User: The target is a Eubacteriales glycosyltransferase involved in cell wall biosynthesis.

Target sequence: MKNLVSVIIPVYNSSKTIEKTIKSVLCQSYTCFEIIIIDDCSTDNSFEIIENLSESDSRIILYRNQKNLGVAKTRNLGINMTKGEFISFLDSDDIWKSSKLEKQLEYIKQKNAHICYTSYEMINNNETNCVVRVVPKEINYNGLLKENVICCSTAIVKSYLLKKYPFETEFFHEDFVLWLKLLKCGFKAIGIQETLVIYRKGGRSSDKLNACKNRWVIYRKSEELGLILSMYYFVCYTINGIKKYYLL

Starting minibinder: SEEEKEKYWQKFATALFEALFKLAAGKASKKIQREDEKELREIAKKASPKNAKFMFKMYKVKKDIIENGLDPDEELDALSKTPEFKKAAKQ

Predicted complex (target, then binder):
């Protein structure tokens, strides 16, 4: 459906955050959307919270997996259910600012782009002090290999691309792999430098080591880069990670 | 043994990541730096003796960037445009 945005929210054990997350979509200045919420077999009361909200807004479409499938498969199920011209993702603990959809739709159409992402704020527990991540106005494949600037909760994508190129389940960091695939195919990604998303930081120190191992696997196996190029981009990735560590 | 070589390259990447983070955090004494450099060199030789020199060169460039405050994006971009890098990248 033209101008309809399909918002996909995968949910697993998010009872503390999901209501605020959904309300941030309901409060958007752009109102032509559907919200496809897929509960990935939560064991807390996430499903009941969402079910209550869906009773008061018919734009909320709630589905529940019969077993825990993981975020990539859950997002793919959501993609298959979409009717919109555009698909946007929102993690169950992130928040959209009220003008996000309106500004992204205007910009993606103005530039005739395929993907639009935004800058975002990262918050830690219990603090109003946040780190701002300003994204580049555009990014290509080589740039993304150096640093993943596309946060999944910020992205809006033409739906036909995601129906043709779904999330792969073989690799960790399925969103990064998907963005790499789309950019490698030559699709145009543009960024809004305004912070339109509040991202909840959940990283742990042990996650850095696992993340770097997964990043190497992505270069070597997913992207099939040679050893020299893989090491070059891995060093770029490492330096960019150090910059993030120091600026916090 | 291509799988064996790939395991050594993953070990090299991991060891490089940890060494550079220790250095950037100010947690790498000169003794620790020498030990890390020795480990990286030995892993690179096991993984690909032919390319070991180039791989260790990448570590030295990044170490200099961290210690001397050079713009890493500009320096890495310049490195990627050298004839030596372009030749290695085609292999």
């Amino acid at each position: 459906m033209k101008n309809l945005v399909s918002v996909i929210i995968p949910v697993y054990n998010s009872s503390k955050t999901i209501e605020k997350t959904i309300k941030s979509v309901l409060c958007q200045s752009y109102t032509c959307f559907e919200i496809i919420i897929i509960d990935d077999c939560s064991t807390d009361n996430s499903f009941e919270i969402i079910e209550n909200l869906s009773e008061s807004d018919s734009r909320i479409i709630l589905y529940r997996n019969q077993k825990n499938l993981g975020v990539a498969k859950t997002r793919n199920l959501g993609i298959n259910m979409t009717k919109g011209e555009f698909i946007s993702f929102l993690d169950s603990d992130d928040i959209w600012k009220s003008s996000k959809l309106e500004k992204q739709l205007e910009y993606i159409k103005q530039k005739n782009a395929h993907i639009c992402y935004t800058s975002y704020e990262m918050i830690n527990n219990n603090e109003t002090n946040c780190v701002v991540r300003v994204v580049p106005k555009e990014i290509n494949y080589n740039g993304l290999l150096k640093e993943n600037v596309i946060c999944c909760s910020t992205a809006i994508v033409k739906s036909y691309l995601l129906k043709k190129y779904p999330f792969e389940t073989e690799f960790f960091h399925e969103d990064f792999v998907l963005w790499l695939k789309l950019l490698k195919c030559g699709f145009k990604a543009i960024g809004i430098q305004e912070t339109l998303v509040i991202y909840r930081k959940g990283g742990r120190s042990s996650d850095k080591l696992n993340a770097c191992k997964n990043r190497w696997v992505i270069y070597r196996k997913s992207e099939e880069l040679g050893l020299i190029l893989s090491m070059y981009y891995f060093v770029c990735y490492t330096i960019n990670g150090i910059k993030k560590y120091y600026l916090l | 043994s291509e799988e064996e070589k790939e395991k050594y390259w993953q070990k090299f990447a991991t060891a490089l990541f940890e060494a550079l983070f220790k250095l950037a955090a100010g947690k790498a004494s000169k003794k620790i730096q020498r030990e890390d450099e020795k480990e990286l060199r030995e892993i690179a030789k096991k993984a690909s003796p032919k390319n070991a020199k180039f791989m260790f060169k990448m570590y030295k460039v990044k170490k200099d960037i961290i210690e001397n405050g050079l713009d890493p994006d500009e320096e890495l971009d310049a490195l990627s445009k050298t004839p030596e890098f372009k030749k290695a990248a085609k292999q």

Model: All structures and effects on binding here are a model's predictions, not measurements.

User: The first variant makes the binder swaps Glu18→Val, Leu23→Lys, Ala25→Leu and Phe85→Ser. Glu18 touches target Leu209, Leu23 has no steady partner, Ala25's backbone hydrogen-bonds to target Tyr246, and Phe85 rests on target Ile228, Leu229 and Tyr232. Do these swaps do anything to binding at all?

Model: Yes, they are predicted to weaken it greatly, so the start remains our reference. The binder cannot be placed reliably, leaving no new contacts to read. Losing Phe85's ring from a hydrophobic patch is a plausible cause, but no swap is tested alone.

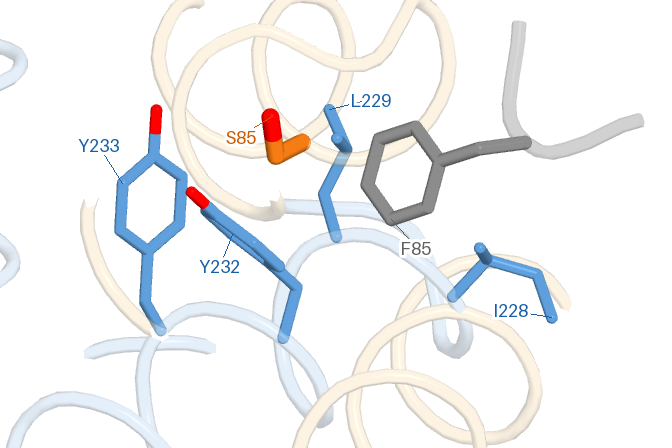
Phe85→Ser, laid onto the starting pose near target Ile228, Leu229, Tyr232 and Tyr233, with the old side chain gray, the new one orange and target residues blue. The close-ups each come from a single predicted structure, whose polar contacts are dashed; the text follows the consensus of the predictions, so the two can differ.

User: Next come Gln10→Trp, Phe17→Trp, Phe54→Val and Ala89→Val. On the target, Gln10 touches Trp216; Phe17 touches Lys208, Cys212, Phe234, Tyr237 and Thr238; Phe54 meets Ile228; and Ala89 meets Leu229. Is this set likely to strengthen binding?

Model: Yes, the prediction improves, and this variant becomes the reference. Trp10 spreads over target Cys212, Lys213, Trp216 and Phe234, while Trp17 keeps the old partners except Tyr237. Val54 only grazes target Ile228, and Val89 reaches both Ile228 and Leu229. Burying more nonpolar surface probably helps, though the credit belongs to the whole set.

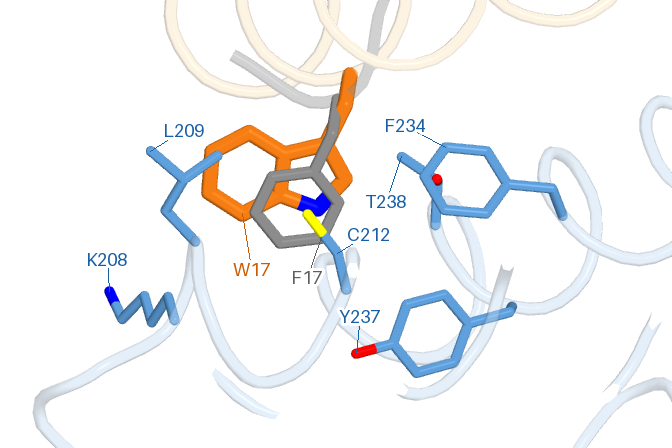
Phe17→Trp among target Lys208, Cys212, Phe234, Tyr237 and Thr238.

User: Binder Ala13 sits against target Trp216, Met231 and Phe234. What's the binding outcome of Ala13→Leu?

Model: A large predicted reduction, with no dependable bound arrangement. Alanine's methyl probably fills the available space, so leucine would hold the binder's first helix away from the target.

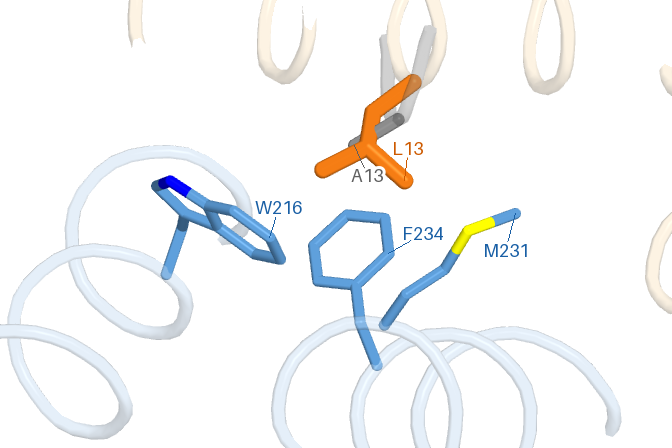
Ala13→Leu beside target Trp216, Met231 and Phe234.

User: Neighbouring Thr14 has no steady target contact. Would replacing the reference with the Thr14→Val variant improve our hit?

Model: No, it's predicted to be a lateral change and is not kept. Val14 picks up target Leu209, but that contact seems too peripheral to matter.

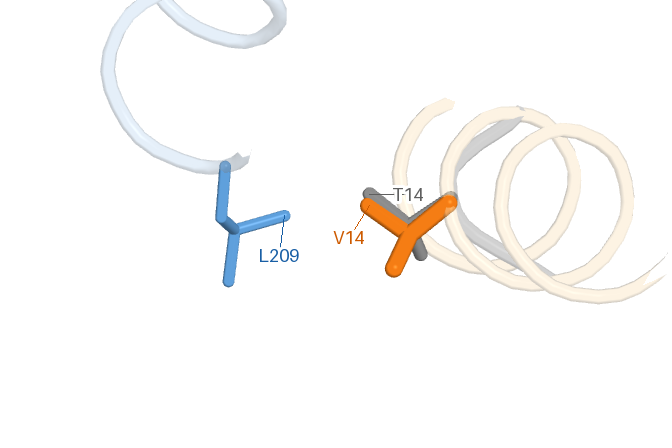
Thr14→Val near target Leu209.

User: Binder Trp9 lies on target Trp216, Leu227, Ile228 and Met231. Does Trp9→Tyr weaken the interaction?

Model: No, the modelled interaction is essentially unaffected, and Trp9 stays. Tyrosine reaches the same partners, suggesting that a smaller aromatic ring covers this patch adequately.

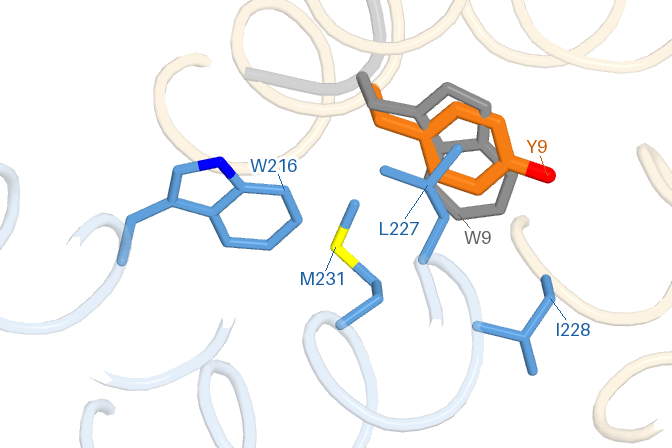
Trp9→Tyr against target Trp216, Leu227, Ile228 and Met231.

User: Back at binder Ala13, among target Trp216, Met231 and Phe234, does Ala13→Phe do anything to binding?

Model: Yes, it sharply weakens predicted binding, and again no trustworthy complex emerges. A ring might seem suited to aromatic neighbours, but the leucine and phenylalanine results together point to a lack of room.

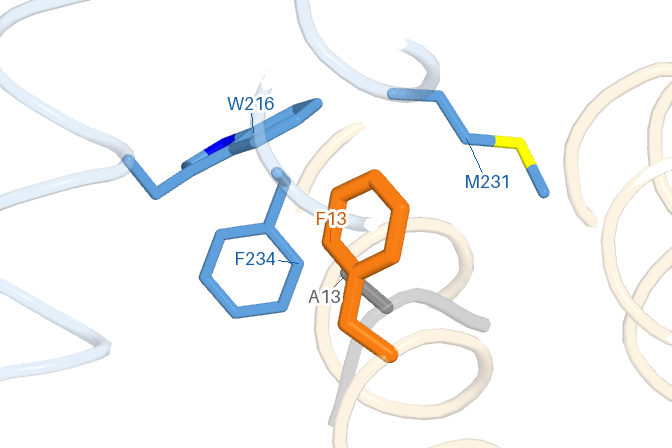
Ala13→Phe beside target Trp216, Met231 and Phe234.

User: Met58, on the binder's third helix, contacts target Met231, Tyr232 and Val235. Is Met58→Ala likely to strengthen binding?

Model: No, it is expected to weaken it greatly. Ala58 only brushes target Val235, probably leaving a hollow where methionine fills the space between the proteins.

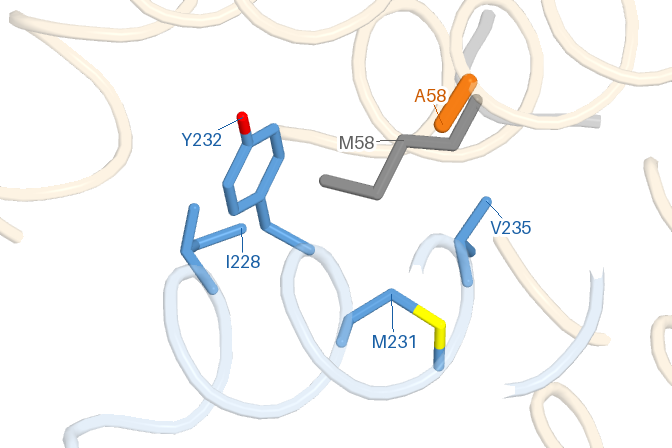
Met58→Ala facing target Ile228, Met231, Tyr232 and Val235.

User: What's the outcome of Met58→Leu against that same patch?

Model: A reduction in predicted binding, though milder than with alanine. Leu58 keeps target Met231 and Tyr232 but misses Val235. Its branched chain may fit less well than the longer, flexible methionine, which stays.

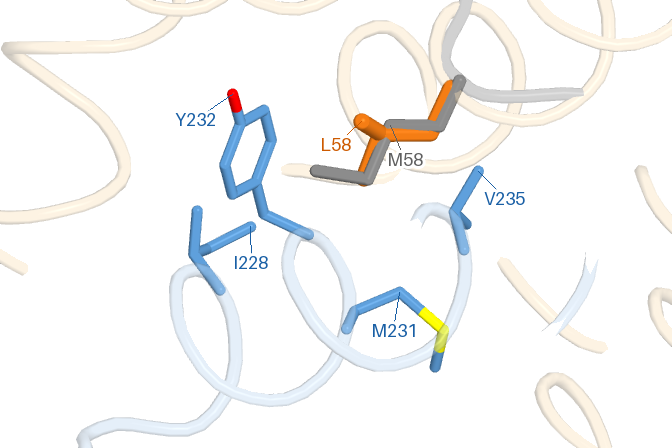
Met58→Leu facing target Ile228, Met231, Tyr232 and Val235.

User: One turn along, binder Lys62 touches target Val235 and Ile239. Would moving to the Lys62→Ala variant improve our hit?

Model: Yes, it's a predicted improvement and becomes the reference. Ala62 keeps target Ile239, while both it and binder Met58 lose Val235, so the contacts don't explain the gain. Removing a bulky, charged side chain from a hydrophobic surface may relieve crowding or the cost of shedding water.

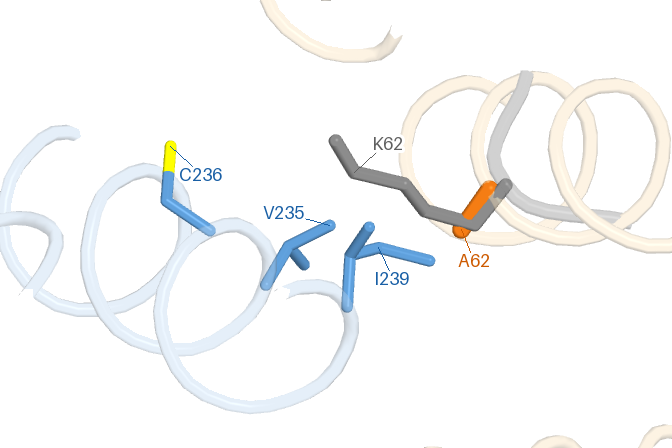
Lys62→Ala near target Val235, Cys236 and Ile239.

User: Now take Glu6→Ile, Phe21→Leu, Pro72→Met and Leu76→Ile. Glu6 hydrogen-bonds to target Trp216 and forms a salt bridge with Arg220. Phe21 touches target Thr238, Ile242 and Tyr246, and Pro72 meets target Ile239. Leu76 rests on target Tyr232 and Cys236, with a backbone hydrogen bond to the tyrosine. Does this set weaken the interaction?

Model: No, the computed interaction is about the same, and the reference stands. Ile6 trades the polar links for target Leu227, Leu21 keeps only Ile242, and Ile76 keeps its packing without the hydrogen bond. Met72 spans target Cys236, Ile239 and Asn240, so gains may offset losses.

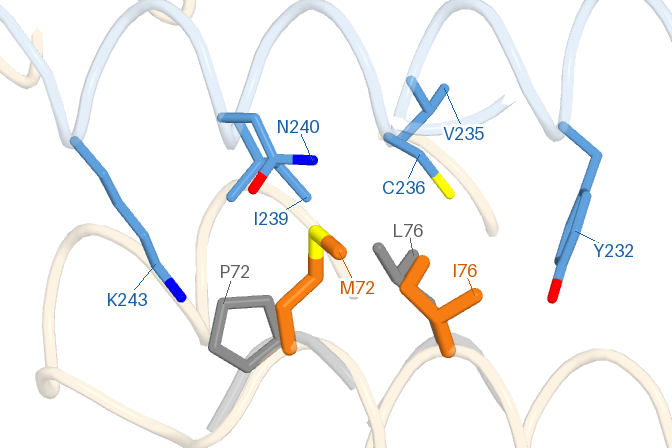
Leu76→Ile and Pro72→Met along target Tyr232, Cys236, Ile239 and Asn240.

User: Another variant combines Glu6→Asp, Trp9→Tyr, Asp77→Leu and Ser80→Met. Glu6 and Trp9 both engage target Trp216, while on the binder's fourth helix Ser80 touches target Tyr232 and Asp77 skims it. Does this do anything to binding?

Model: Not really, it's predicted to be neutral and is not adopted. Asp6 preserves the hydrogen bond and salt bridge, and Tyr9 keeps its patch. Leu77 and Met80 meet target Tyr232 much as before, so their added hydrophobic surface apparently finds little to cover.

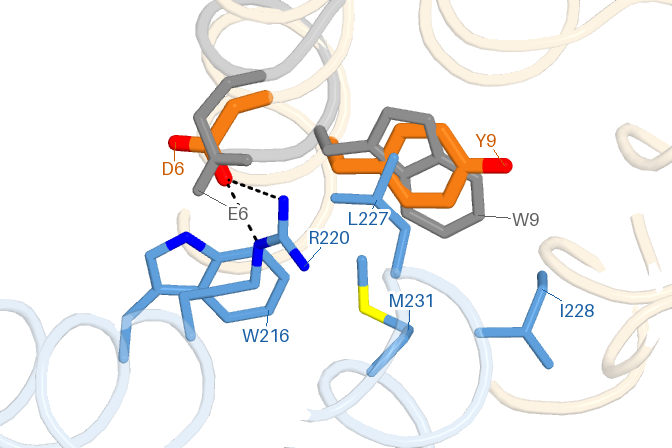
Trp9→Tyr and Glu6→Asp near target Trp216, Arg220, Leu227, Ile228 and Met231.

User: Consider Trp9→Val, Phe12→Ile, Trp17→Phe and Phe21→Met. These first-helix aromatics cover target residues including Trp216, Met231, Phe234 and Ile242, respectively. Are the swaps likely to strengthen binding?

Model: No, the prediction is neutral, so the reference holds. Val9 keeps only target Leu227, but Ile12 reaches Trp216, Leu227 and Met231, perhaps compensating. Phe17 adds target Leu209, and Met21 holds Ile242 and Tyr246. Binder Trp10 gains target Val217, Arg220 and Lys221, while Glu6 loses its polar links, again suggesting that those are dispensable.

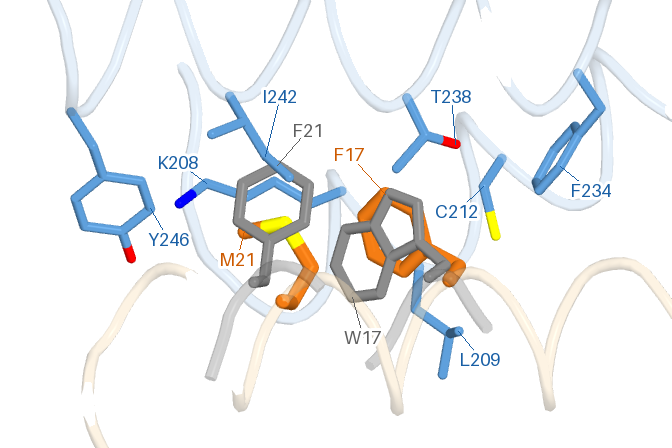
Trp17→Phe and Phe21→Met along target Leu209, Cys212, Phe234, Thr238, Ile242 and Tyr246.

User: What's the binding outcome of Leu16→Gly, Leu20→Gln, Asp77→Leu and Val89→Tyr? On the target, Leu16 touches Val235, Leu20 touches Thr238, Asp77 skims Tyr232, and Val89 meets Ile228 and Leu229.

Model: A large predicted reduction, and the binder shifts position. Gly16 has no steady partner, Gln20 still meets target Thr238, Leu77 remains marginal, and Tyr89 keeps only target Leu229. Glycine may loosen the first helix while glutamine makes its contact face more polar, but their effects aren't separated from the others.

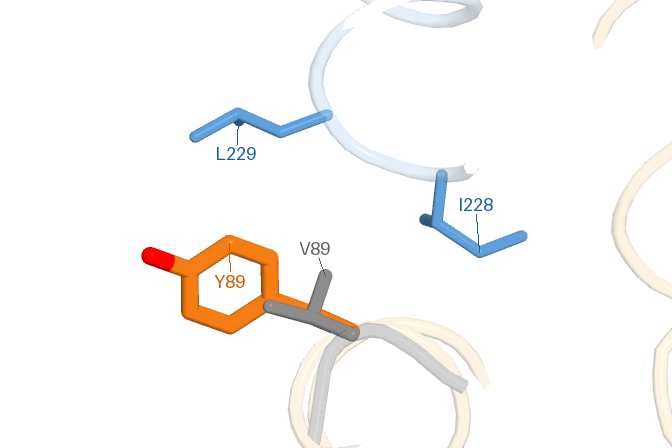
Val89→Tyr beside target Ile228 and Leu229.

User: Next are Ala13→Arg, Leu20→Glu, Ala24→Gly and Ala25→Thr. Ala13 faces target Trp216, Met231 and Phe234, and Leu20 faces Thr238. Ala24 touches target Ile242 and shares Tyr246 with Ala25. Would this variant improve on the reference?

Model: No, it's a major predicted setback. Arg13 loses target Met231, and Gly24 makes only glancing contacts, though Glu20 and Thr25 keep their partners. Binder Trp10 also loses target Cys212 and Phe234. Crowding at position 13 would fit the single swaps there, but the new charges and glycine could contribute.

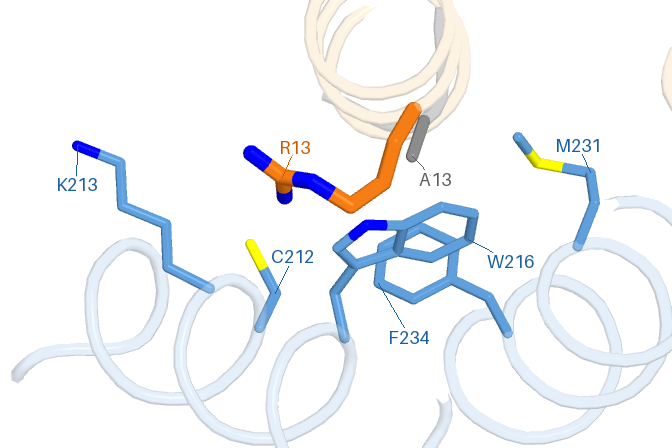
Ala13→Arg among target Cys212, Lys213, Trp216, Met231 and Phe234.

User: Do Glu6→Val, Leu16→Ala, Leu20→Val and Val89→Tyr weaken the interaction? The old residues contact, in order, target Trp216 and Arg220; Val235; Thr238; and Ile228 and Leu229.

Model: Yes, the modelled interaction weakens. Val6 exchanges its polar links for target Leu227, and Ala16 loses Val235. Val20 touches target Thr238 and Ile242, and Tyr89 keeps both partners. Both variants that shorten Leu16 fare worse, suggesting that its reach matters, but both also alter Leu20 and introduce Tyr89.

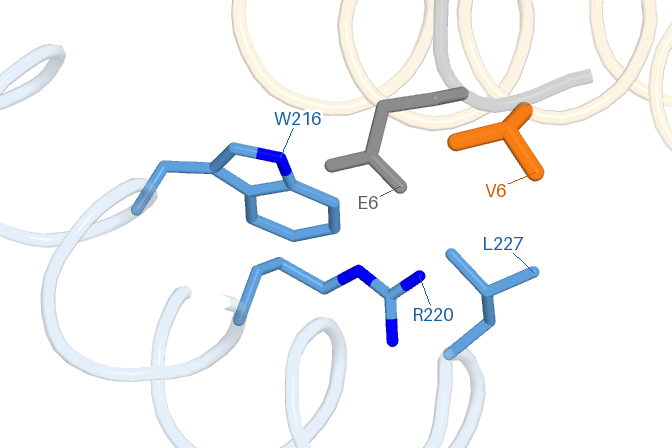
Glu6→Val near target Trp216, Arg220 and Leu227.

User: Binder Trp17 lies against target Lys208, Cys212, Phe234 and Thr238. Does Trp17→His do anything to binding at all?

Model: Not really, it's computed to be neutral, and Trp17 stays. Histidine loses target Lys208 but retains the rest, so a smaller, more polar ring appears sufficient.

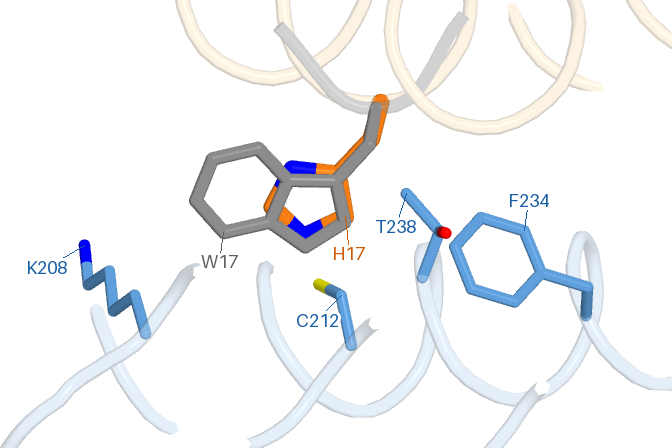
Trp17→His against target Lys208, Cys212, Phe234 and Thr238.

User: Suppose Trp17→His comes with Trp9→Phe, Phe21→His and Val89→Ala. Trp9 covers the patch around target Trp216, Phe21 meets target Thr238, Ile242 and Tyr246, and Val89 meets target Ile228 and Leu229. Is that likely to strengthen binding?

Model: No, it's expected to be neutral, leaving the reference in place. Phe9 keeps all of tryptophan's partners, and His17 behaves as before. His21 holds only target Ile242, and Ala89 just brushes Ile228. These positions seem to tolerate some trimming.

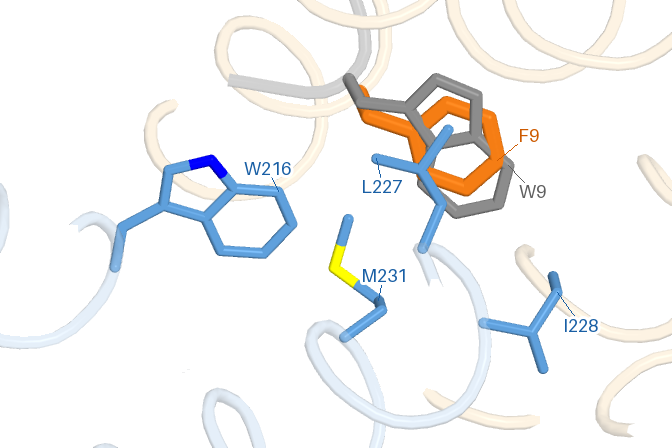
Trp9→Phe against target Trp216, Leu227, Ile228 and Met231.

User: What's the binding outcome of Trp9→Asn, Trp17→His, Val54→Ala and Val89→Ala? Trp9, Trp17 and Val89 start with the contacts just described, and Val54 grazes target Ile228.

Model: No meaningful shift is predicted, so the reference stays. Asn9 keeps only target Leu227, His17 again holds Cys212, Phe234 and Thr238, and both alanines retain the valines' contacts. Even the ring at binder position 9 appears optional in this setting.

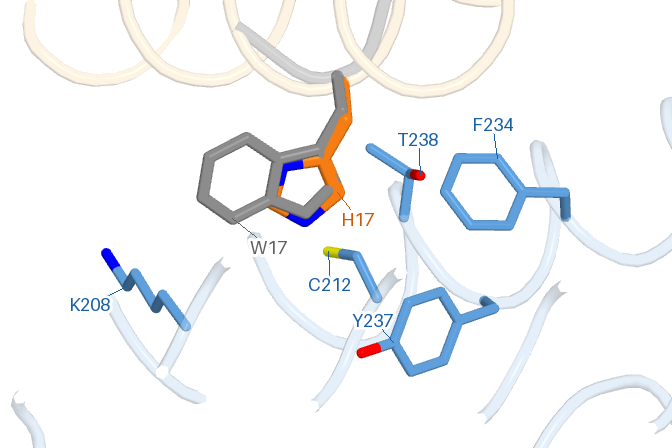
Trp17→His among target Lys208, Cys212, Phe234, Tyr237 and Thr238.

User: Which design comes out best overall?

Model: The one carrying Gln10→Trp, Phe17→Trp, Phe54→Val, Lys62→Ala and Ala89→Val. Its predicted binding is far better than the start's, and its interface is modelled with confidence.

Final sequence: SEEEKEKYWWKFATALWEALFKLAAGKASKKIQREDEKELREIAKKASPKNAKVMFKMYKVAKDIIENGLDPDEELDALSKTPEFKKAVKQ

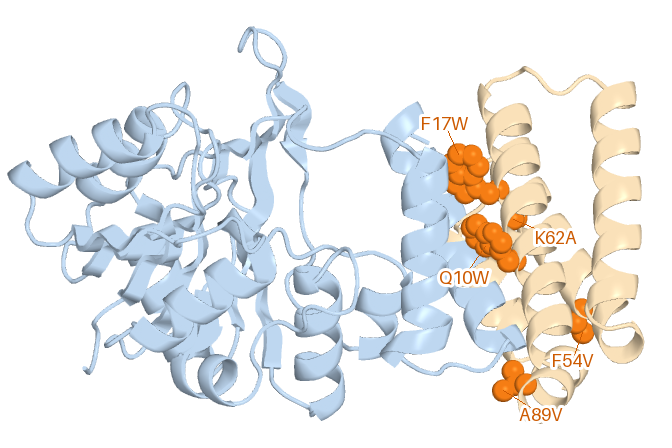
The whole final complex, with the target pale blue, the binder pale orange and side chains that differ from the start as orange spheres.

User: What does this target want from a binder?

Model: The predictions favor a closely fitted, mostly nonpolar face against the target's helices. The clearest evidence comes from single binder swaps. Position 13 favors tiny alanine against target Trp216, Met231 and Phe234. Position 58 favors methionine's length and flexibility over target Met231 and Tyr232, and position 62 does better with alanine than lysine beside target Ile239.

Grouped swaps give less certain support for binder Trp10 across target Trp216 and Phe234, Leu16 and Leu20 along target Val235 and Thr238, and Phe85 on target Ile228, Leu229 and Tyr232. Binder position 17 accepts several aromatic rings, positions 6, 9 and 21 are forgiving, and alanine or valine serves at 54 and 89.

The predictions argue against bulk at 13 and shortening at 58. More tentatively, they disfavor glycine or new charges in the middle of the first helix's contact face, a small residue at 16, serine at 85 and tyrosine at 89. An extra hydrophobic contact alone, as at position 14, need not improve predicted binding.